# Nanobody replacements against a DUF4402 domain-containing protein

The target is a DUF4402 domain-containing protein from Candidatus Aminicenantes.

Target sequence: MIRLFWLWSSILITSSLMLTAGGTPQHWSITISVYPTAITFPPADPDLEPVVAANSSVRVQITTSPPNRRWELLIRAEGNLVSAGGQVISISNISWTAAPQPPFRDGVLAAGQNLVLATGGRGKLTGEVFFSFQNSWSYVAGEYTQIITFTASLL

Starting nanobody, numbered sequentially along the chain: QVQLVESGGGSVQAGGSLRLSCAASGNTYSVKVMGWFRQGPGKEREGVASIYLIANKGYYTDSVKGRFTISQDNAKNTIYLQMNSLKPEDTAMYFCAGKVLTGGNFFDPGKYDYWGRGTQVTVSS

The predicted pose of the binder on its target:
Amino acid sequence: MIRLFWLWSSILITSSLMLTAGGTPQHWSITISVYPTAITFPPADPDLEPVVAANSSVRVQITTSPPNRRWELLIRAEGNLVSAGGQVISISNISWTAAPQPPFRDGVLAAGQNLVLATGGRGKLTGEVFFSFQNSWSYVAGEYTQIITFTASLL
Amino acid sequence: QVQLVESGGGSVQAGGSLRLSCAASGNTYSVKVMGWFRQGPGKEREGVASIYLIANKGYYTDSVKGRFTISQDNAKNTIYLQMNSLKPEDTAMYFCAGKVLTGGNFFDPGKYDYWGRGTQVTVSS
Repeated sequence: MIRLFWLWSSILITSSLMLTAGGTPQHWSITISVYPTAITFPPADPDLEPVVAANSSVRVQITTSPPNRRWELLIRAEGNLVSAGGQVISISNISWTAAPQPPFRDGVLAAGQNLVLATGGRGKLTGEVFFSFQNSWSYVAGEYTQIITFTASLL
Repeated sequence: QVQLVESGGGSVQAGGSLRLSCAASGNTYSVKVMGWFRQGPGKEREGVASIYLIANKGYYTDSVKGRFTISQDNAKNTIYLQMNSLKPEDTAMYFCAGKVLTGGNFFDPGKYDYWGRGTQVTVSS
């Protein structure tokens, strides 16, 4: 018996900045760069590949001015994976690993929750985030999507 | 580099239990999947159980499912293999292995980057 499983998962990646209003001097700044802005998890046989790596790592760069300001980088899934047909896969089946550690840390996504990806106090930092999807025969075939938001803020 | 050290092997009668341990040291954050493999006399090395560490999710071959349990103690960088209802065919050298990449077959020894020296398990009838 041949079992065929065709499931595509796509993640759209956005970034945002959070600055404390009224409490941040005008000359303080933080920027974030995230590339690429979309990743996919290709179809795979759950028996052979129970965890599927994304097609690309995600590079994250943070720059602060002045360079000695402490900062926090958060990661948030905007919801669960959803197909056009309305099927849902819990976003907790997507995990990430990141380097370097410190200051990055590994984690598991949770819908609507800001999770700490990294904290630092040096001006420029480049990191690499590797996403993985826990595959299963229990999922209905289709194309599933969600948005992940990276948020950088001065502390 | 990562070093893996197995312990807990020994001799036991059929129906008995053993618990294997594998302590990891070095650059352990680089290891994302850990697994147990075994090699019996005159046989090829085969997968037994694997754990996807960040998700704390265990995977098992059919021959051990329901009898063996893989688990971890993240604070000690250690994984365990609880082996219950042991059979003579479980007799083998058991190896701990670490895998840097999350993709690919968890029971393919060619996908694993780090290996321990092994611990002997002998099950007598």

All structures and binding effects here are computed, not measured.

## Round 1: tyrosine 59 to serine

The binder with tyrosine 59 to serine is predicted to bind more avidly than the starting design. Both side chains rest against target Pro50, so this CDR2 contact needs no ring. Binder Phe106 also gains a backbone-to-backbone hydrogen bond with target Leu48, perhaps because the smaller residue lets CDR3 settle. This becomes the incumbent.

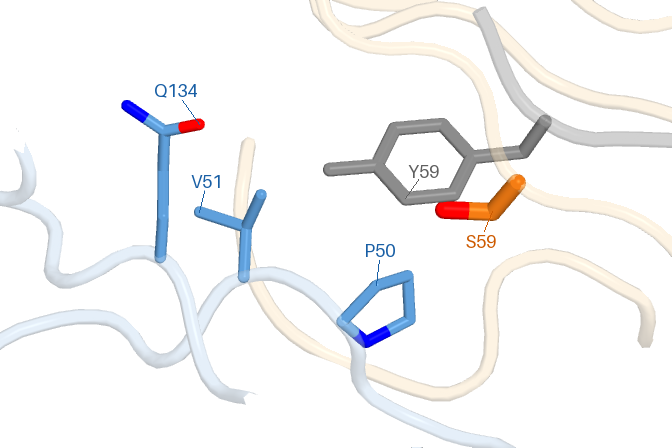
Tyrosine 59 to serine near target Pro50, Val51 and Gln134, with the old side chain gray, the new one orange and target residues blue. The close-ups each come from a single predicted structure, whose polar contacts are dashed; the text counts only contacts that most of the models share.

## Round 2: isoleucine 54 to histidine, glycine 104 to arginine, asparagine 105 to methionine

Introduce these replacements and the prediction is a steep decline in binding. In the incumbent, Ile54 lies against target Asp106 and Gly107, Gly104 makes a backbone hydrogen bond to target Glu49, and Asn105 meets target Leu48. The variant cannot be placed reliably, so no single replacement can be blamed. The incumbent stays.

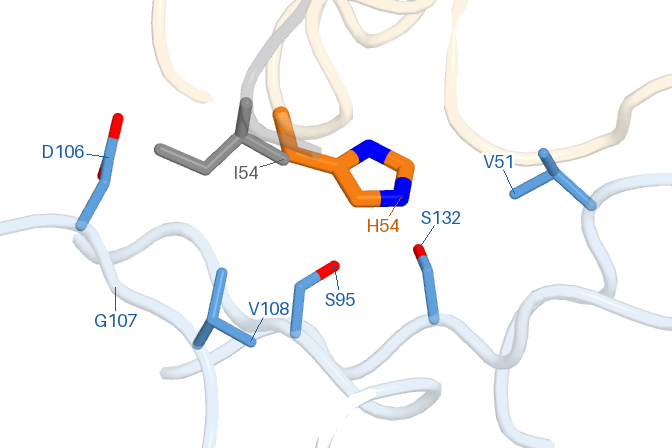
Isoleucine 54 to histidine near target Asp106, Gly107 and Val108.

## Round 3: phenylalanine 106 to tyrosine

Scored the phenylalanine 106 to tyrosine variant; predicted verdict, beneficial. Either ring in CDR3 sits against target Pro50 and Val51, and the backbone bond to target Leu48 persists. Tyrosine adds a hydroxyl capable of hydrogen bonding, but the unchanged contacts do not explain the gain. Tyr106 carries forward.

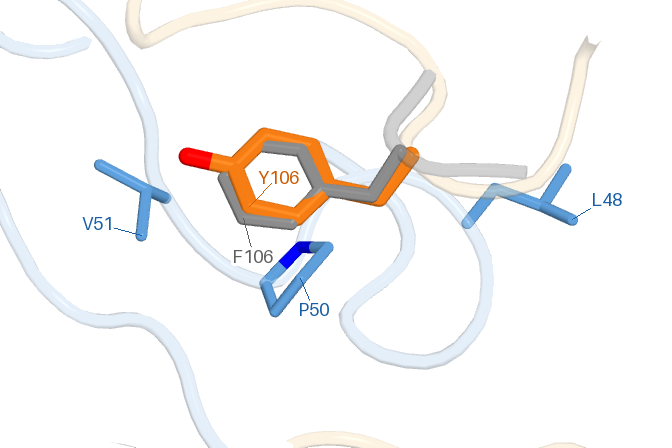
Phenylalanine 106 to tyrosine beside target Leu48, Pro50 and Val51.

## Round 4: isoleucine 54 to lysine, alanine 55 to serine, asparagine 105 to lysine

Checked this trio in silico; it looks like a major downgrade. Beforehand, binder Ile54 touches target Asp106, Ala55 grazes target Gln134, and Asn105 leans on target Leu48. Afterward, no dependable binding arrangement emerges. Lysines might seem suited to the target's nearby acidic residues, but this combination shows no such benefit and is dropped.

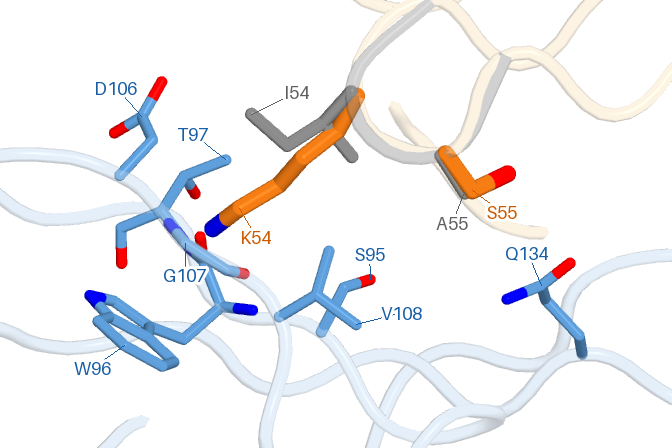
Isoleucine 54 to lysine and alanine 55 to serine, laid onto the earlier design's pose near target Ser95, Asp106 and Gln134.

## Round 5: serine 59 to leucine, glycine 104 to tyrosine, asparagine 105 to tryptophan

The binder with these replacements is expected to bind far less avidly than the incumbent. Binder Ser59 and Asn105 normally meet target Pro50 and Leu48, while Gly104 skims target Leu48, Glu49 and Val51. With all three enlarged, the docking becomes uncertain. Crowding is plausible, though its source is not isolated. The incumbent stands.

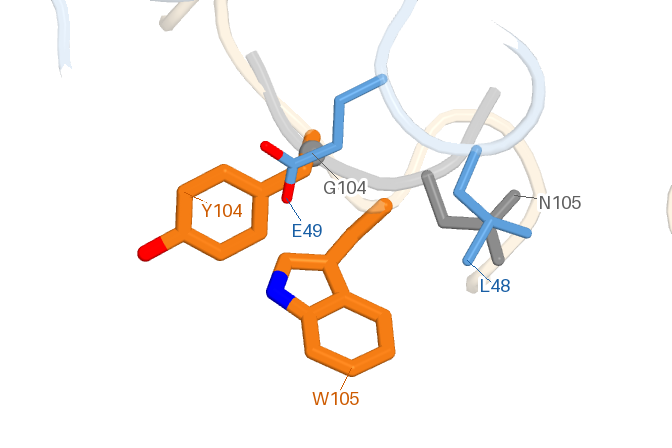
Glycine 104 to tyrosine and asparagine 105 to tryptophan near target Leu48 and Glu49.

## Round 6: alanine 55 to arginine

Introduce alanine 55 to arginine and the model gives no real shift in binding. Alanine only brushes target Gln134. Arginine reaches from CDR2 to hydrogen-bond with the backbone of target Ser92 and lies along Asn93, Ser95 and Gln134. The cost of immobilizing a long, charged side chain may offset those additions. Ala55 remains in the incumbent.

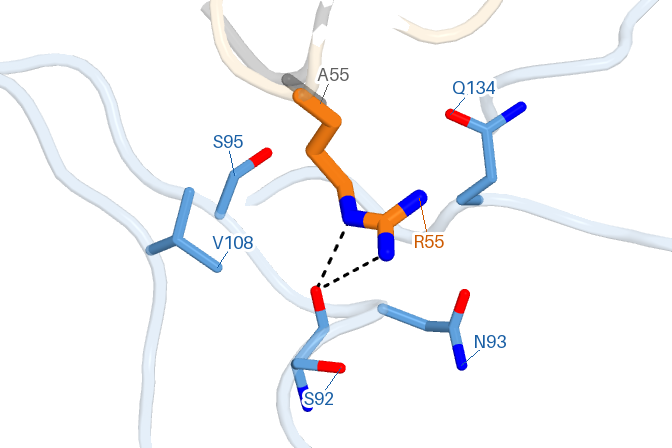
Alanine 55 to arginine among target Ser92, Asn93, Ser95 and Gln134.

## Round 7: alanine 55 to arginine, lysine 57 to serine, lysine 111 to tyrosine

Scored this combination; computed verdict, beneficial. Arg55 again bonds to the target Ser92 backbone and touches Gln134. Where binder Lys57 simply rested against Gln134, serine hydrogen-bonds to it. Position 111 has no consistent target contact as either residue.

In CDR3, Thr102 now nestles against target Val51 and Ser132, and Gly103 gains a backbone-to-backbone hydrogen bond with Val51. Arginine alone was neutral, so the other replacements probably matter, separately or in combination with it. All three carry forward.

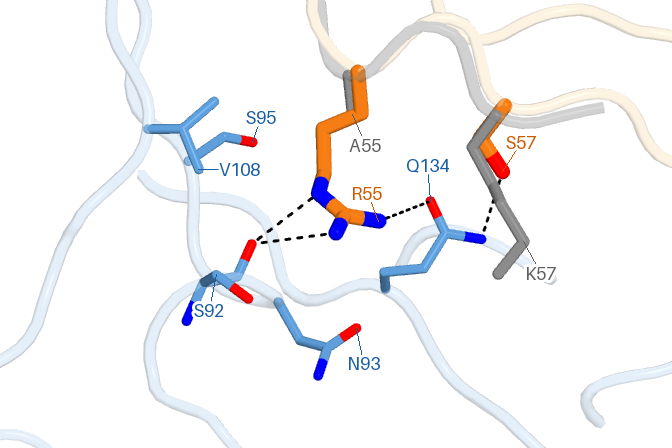
Alanine 55 to arginine and lysine 57 to serine near target Ser92, Asn93 and Gln134.

## Round 8: serine 57 to glutamine, threonine 102 to asparagine, glycine 104 to lysine

Checked these replacements in silico; they look like a severe downgrade. Gln57 touches target Gln134 without serine's hydrogen bond. Asn102 gives up threonine's contacts with target Val51 and Ser132 and only grazes Ala53. Lys104 skims target Leu48 and Glu49, lacking glycine's backbone bond to Glu49, and binder Gly103 loses its bond to Val51. CDR3 appears to loosen, but the blame cannot be divided. None is kept.

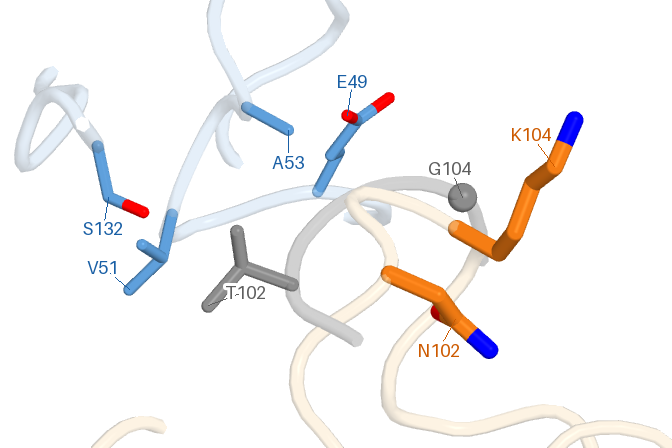
Threonine 102 to asparagine and glycine 104 to lysine near target Glu49, Val51, Ala53 and Ser132.

## Round 9: arginine 55 to histidine

The binder with arginine 55 to histidine is predicted to bind less avidly than the incumbent. Histidine retains the bond to the target Ser92 backbone and the Gln134 contact, and also meets Asn93, Ser95 and Val108. These contacts do not explain the decline; touching more of the target need not mean fitting it better. Arg55 stays.

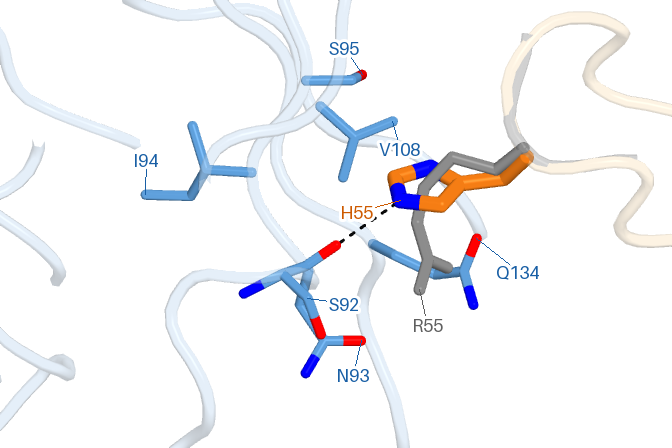
Arginine 55 to histidine among target Ser92, Asn93, Ser95, Val108 and Gln134.

## Round 10: serine 57 to alanine

Introduce serine 57 to alanine and predicted binding is essentially unchanged. Removing the hydroxyl removes the hydrogen bond to target Gln134, leaving a glancing contact. That bond therefore seems to contribute little, perhaps because water satisfies these polar groups equally well. The incumbent keeps Ser57.

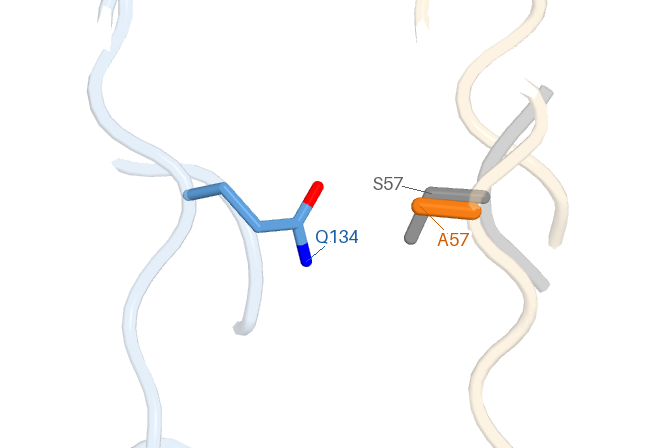
Serine 57 to alanine beside target Gln134.

## Round 11: tyrosine 52 to tryptophan, isoleucine 54 to threonine, phenylalanine 107 to methionine

Scored this set; predicted verdict, strongly detrimental. In the incumbent, Tyr52 lies against target Val51 and Ser95 and hydrogen-bonds to Ser95, Ile54 meets target Asp106, and Phe107 brushes target Asp47 and Leu48. The variant has no trustworthy placement. Tryptophan is bulkier and lacks tyrosine's hydroxyl, which could matter, but either other replacement could too. The set is discarded.

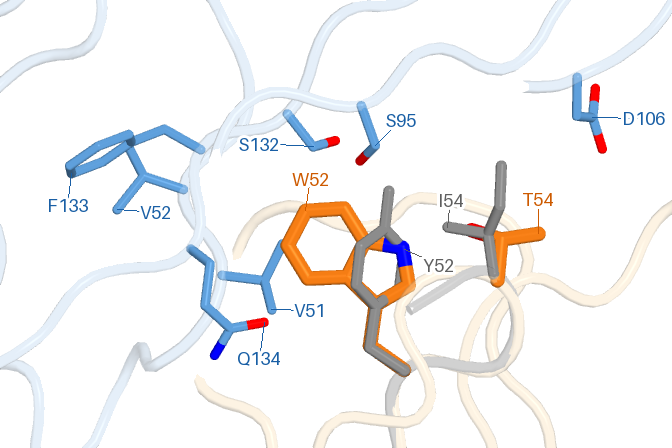
Tyrosine 52 to tryptophan and isoleucine 54 to threonine, laid onto the earlier design's pose near target Val51, Ser95 and Asp106.

## Round 12: phenylalanine 107 to threonine

Checked phenylalanine 107 to threonine in silico; it looks like a downgrade. Both residues make only faint contact with target Asp47 and Leu48, and the losses lie elsewhere. Binder Gly103 and Tyr106 both lose hydrogen bonds to the target Val51 backbone, and Tyr106 parts from target Glu49. The phenylalanine ring may brace CDR3 so that its neighbors engage. Phe107 stays.

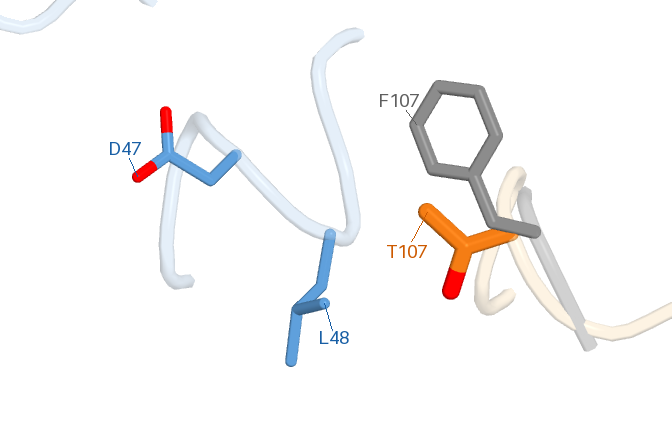
Phenylalanine 107 to threonine near target Asp47 and Leu48.

## Round 13: threonine 102 to leucine

The binder with threonine 102 to leucine is expected to bind less avidly than the incumbent. Leucine still touches target Val51 but gives up both the close contact and the hydrogen bond with target Ser132. Binder Gly103 also loses its backbone bond to Val51. Leucine seems to offer nothing in compensation, and Thr102 stays.

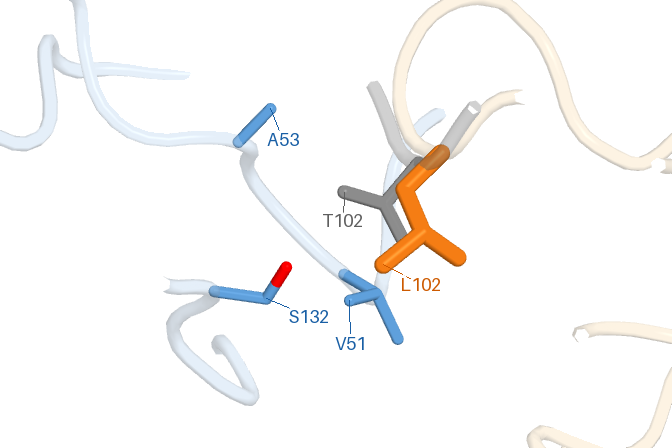
Threonine 102 to leucine near target Val51, Ala53 and Ser132.

## Round 14: threonine 102 to isoleucine

Introduce threonine 102 to isoleucine and the calculation shows no appreciable shift in binding. Like leucine, isoleucine keeps target Val51 while forfeiting the Ser132 contacts and binder Gly103's backbone bond. However, it also reaches target Ala53, and binder Arg55 gains a hydrogen bond to target Asn93. Isoleucine and threonine both branch at the beta carbon, so shape may count as much as polarity here. The incumbent is unchanged.

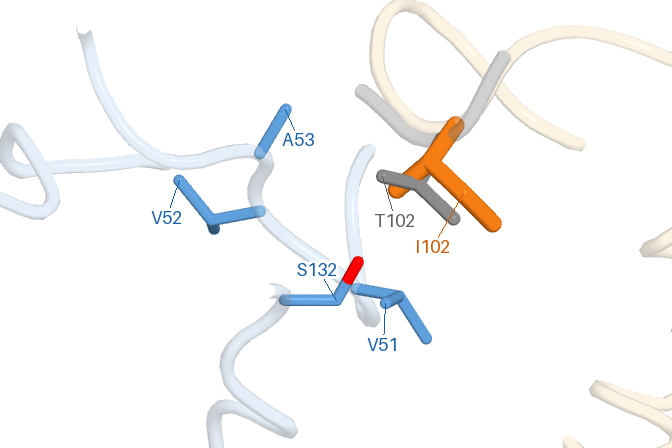
Threonine 102 to isoleucine near target Val51, Ala53 and Ser132.

## Round 15: asparagine 105 to aspartate

Scored the asparagine 105 to aspartate variant; computed verdict, strongly detrimental. The similarly sized side chain still meets target Leu48, but binder Thr102 loses its snug fit against target Val51 and Ser132, and Gly103 loses its bond to Val51. The new negative charge may be repelled by target Asp47 and Glu49, unsettling CDR3. Asn105 stays.

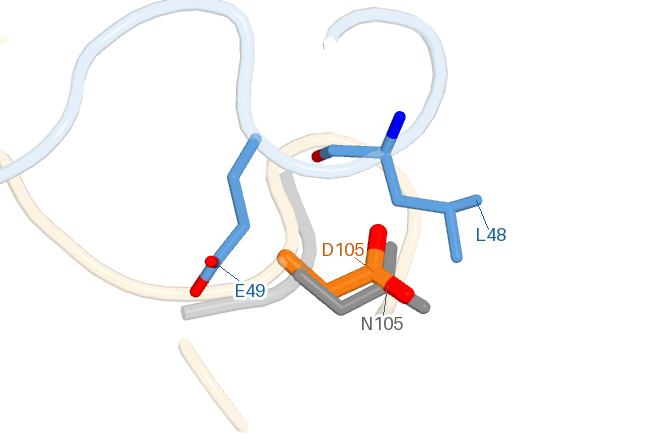
Asparagine 105 to aspartate beside target Leu48 and Glu49.

## Round 16: tyrosine 106 to phenylalanine

Checked tyrosine 106 to phenylalanine in silico; it looks like a large downgrade. The ring still meets target Pro50 and Val51, and the backbone bond to Leu48 survives. What disappears is the contact with target Glu49 and the hydrogen bond to the Val51 backbone, both of which tyrosine makes in this incumbent. This agrees with round 3 and suggests that the hydroxyl helps anchor CDR3. Tyr106 stays.

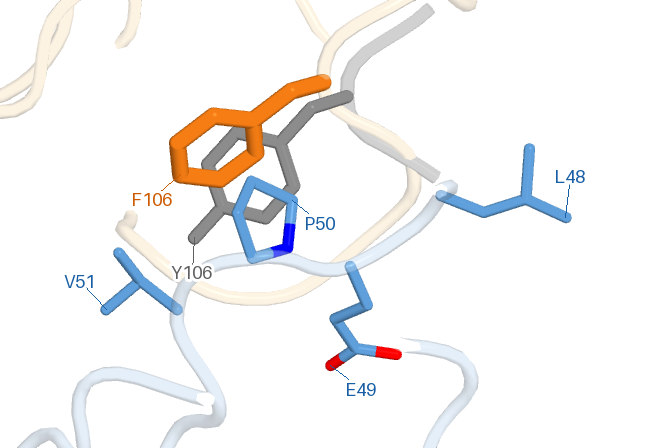
Tyrosine 106 to phenylalanine beside target Leu48, Glu49, Pro50 and Val51.

## The final design

The best design is the incumbent from round 7, carrying Arg55, Ser57, Ser59, Tyr106 and Tyr111. It is predicted to bind far better than the start, with a confidently modelled interface.

Final sequence: QVQLVESGGGSVQAGGSLRLSCAASGNTYSVKVMGWFRQGPGKEREGVASIYLIRNSGSYTDSVKGRFTISQDNAKNTIYLQMNSLKPEDTAMYFCAGKVLTGGNYFDPGYYDYWGRGTQVTVSS

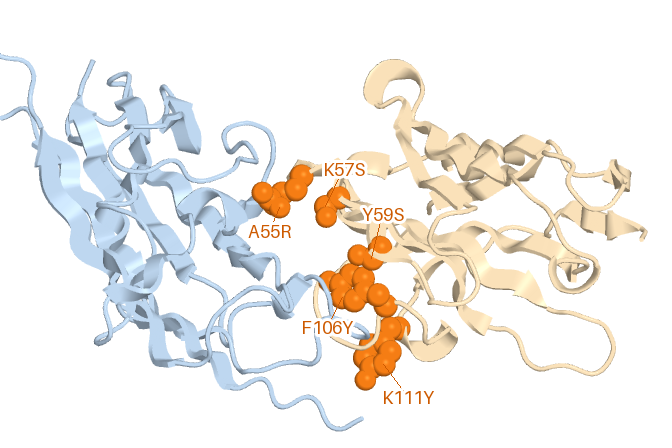
The whole final complex, with the target pale blue, the binder pale orange and side chains that differ from the start as orange spheres.

## What the predictions favor for this target

The predictions favor a CDR3 fitted along target Leu48 to Val51, largely through backbone hydrogen bonds. Binder position 106 prefers tyrosine, supplying both a ring and a hydroxyl. Position 105 does best with neutral asparagine, and 107 prefers phenylalanine to threonine despite little direct contact. Position 102, facing target Val51 and Ser132, accepts beta-branched threonine or isoleucine. Gly103 and Gly104 contribute backbone bonds, although neither was replaced alone.

In CDR2, serine is favored over tyrosine at 59, beside target Pro50. Small serine or alanine serves at 57, and arginine outperforms histidine at 55, near target Ser92 and Gln134. Binder Tyr52 engages target Val51 and Ser95, Ile54 meets target Asp106, and CDR1's Lys32 touches target Thr97 and forms a salt bridge with Asp106. These three persist from the start, with their individual importance untested.

The predictions argue against aspartate at binder 105, phenylalanine at 106 and leucine at 102. Every combination that changed Ile54 or enlarged Gly104 or Asn105 also fared much worse, so those positions call for caution.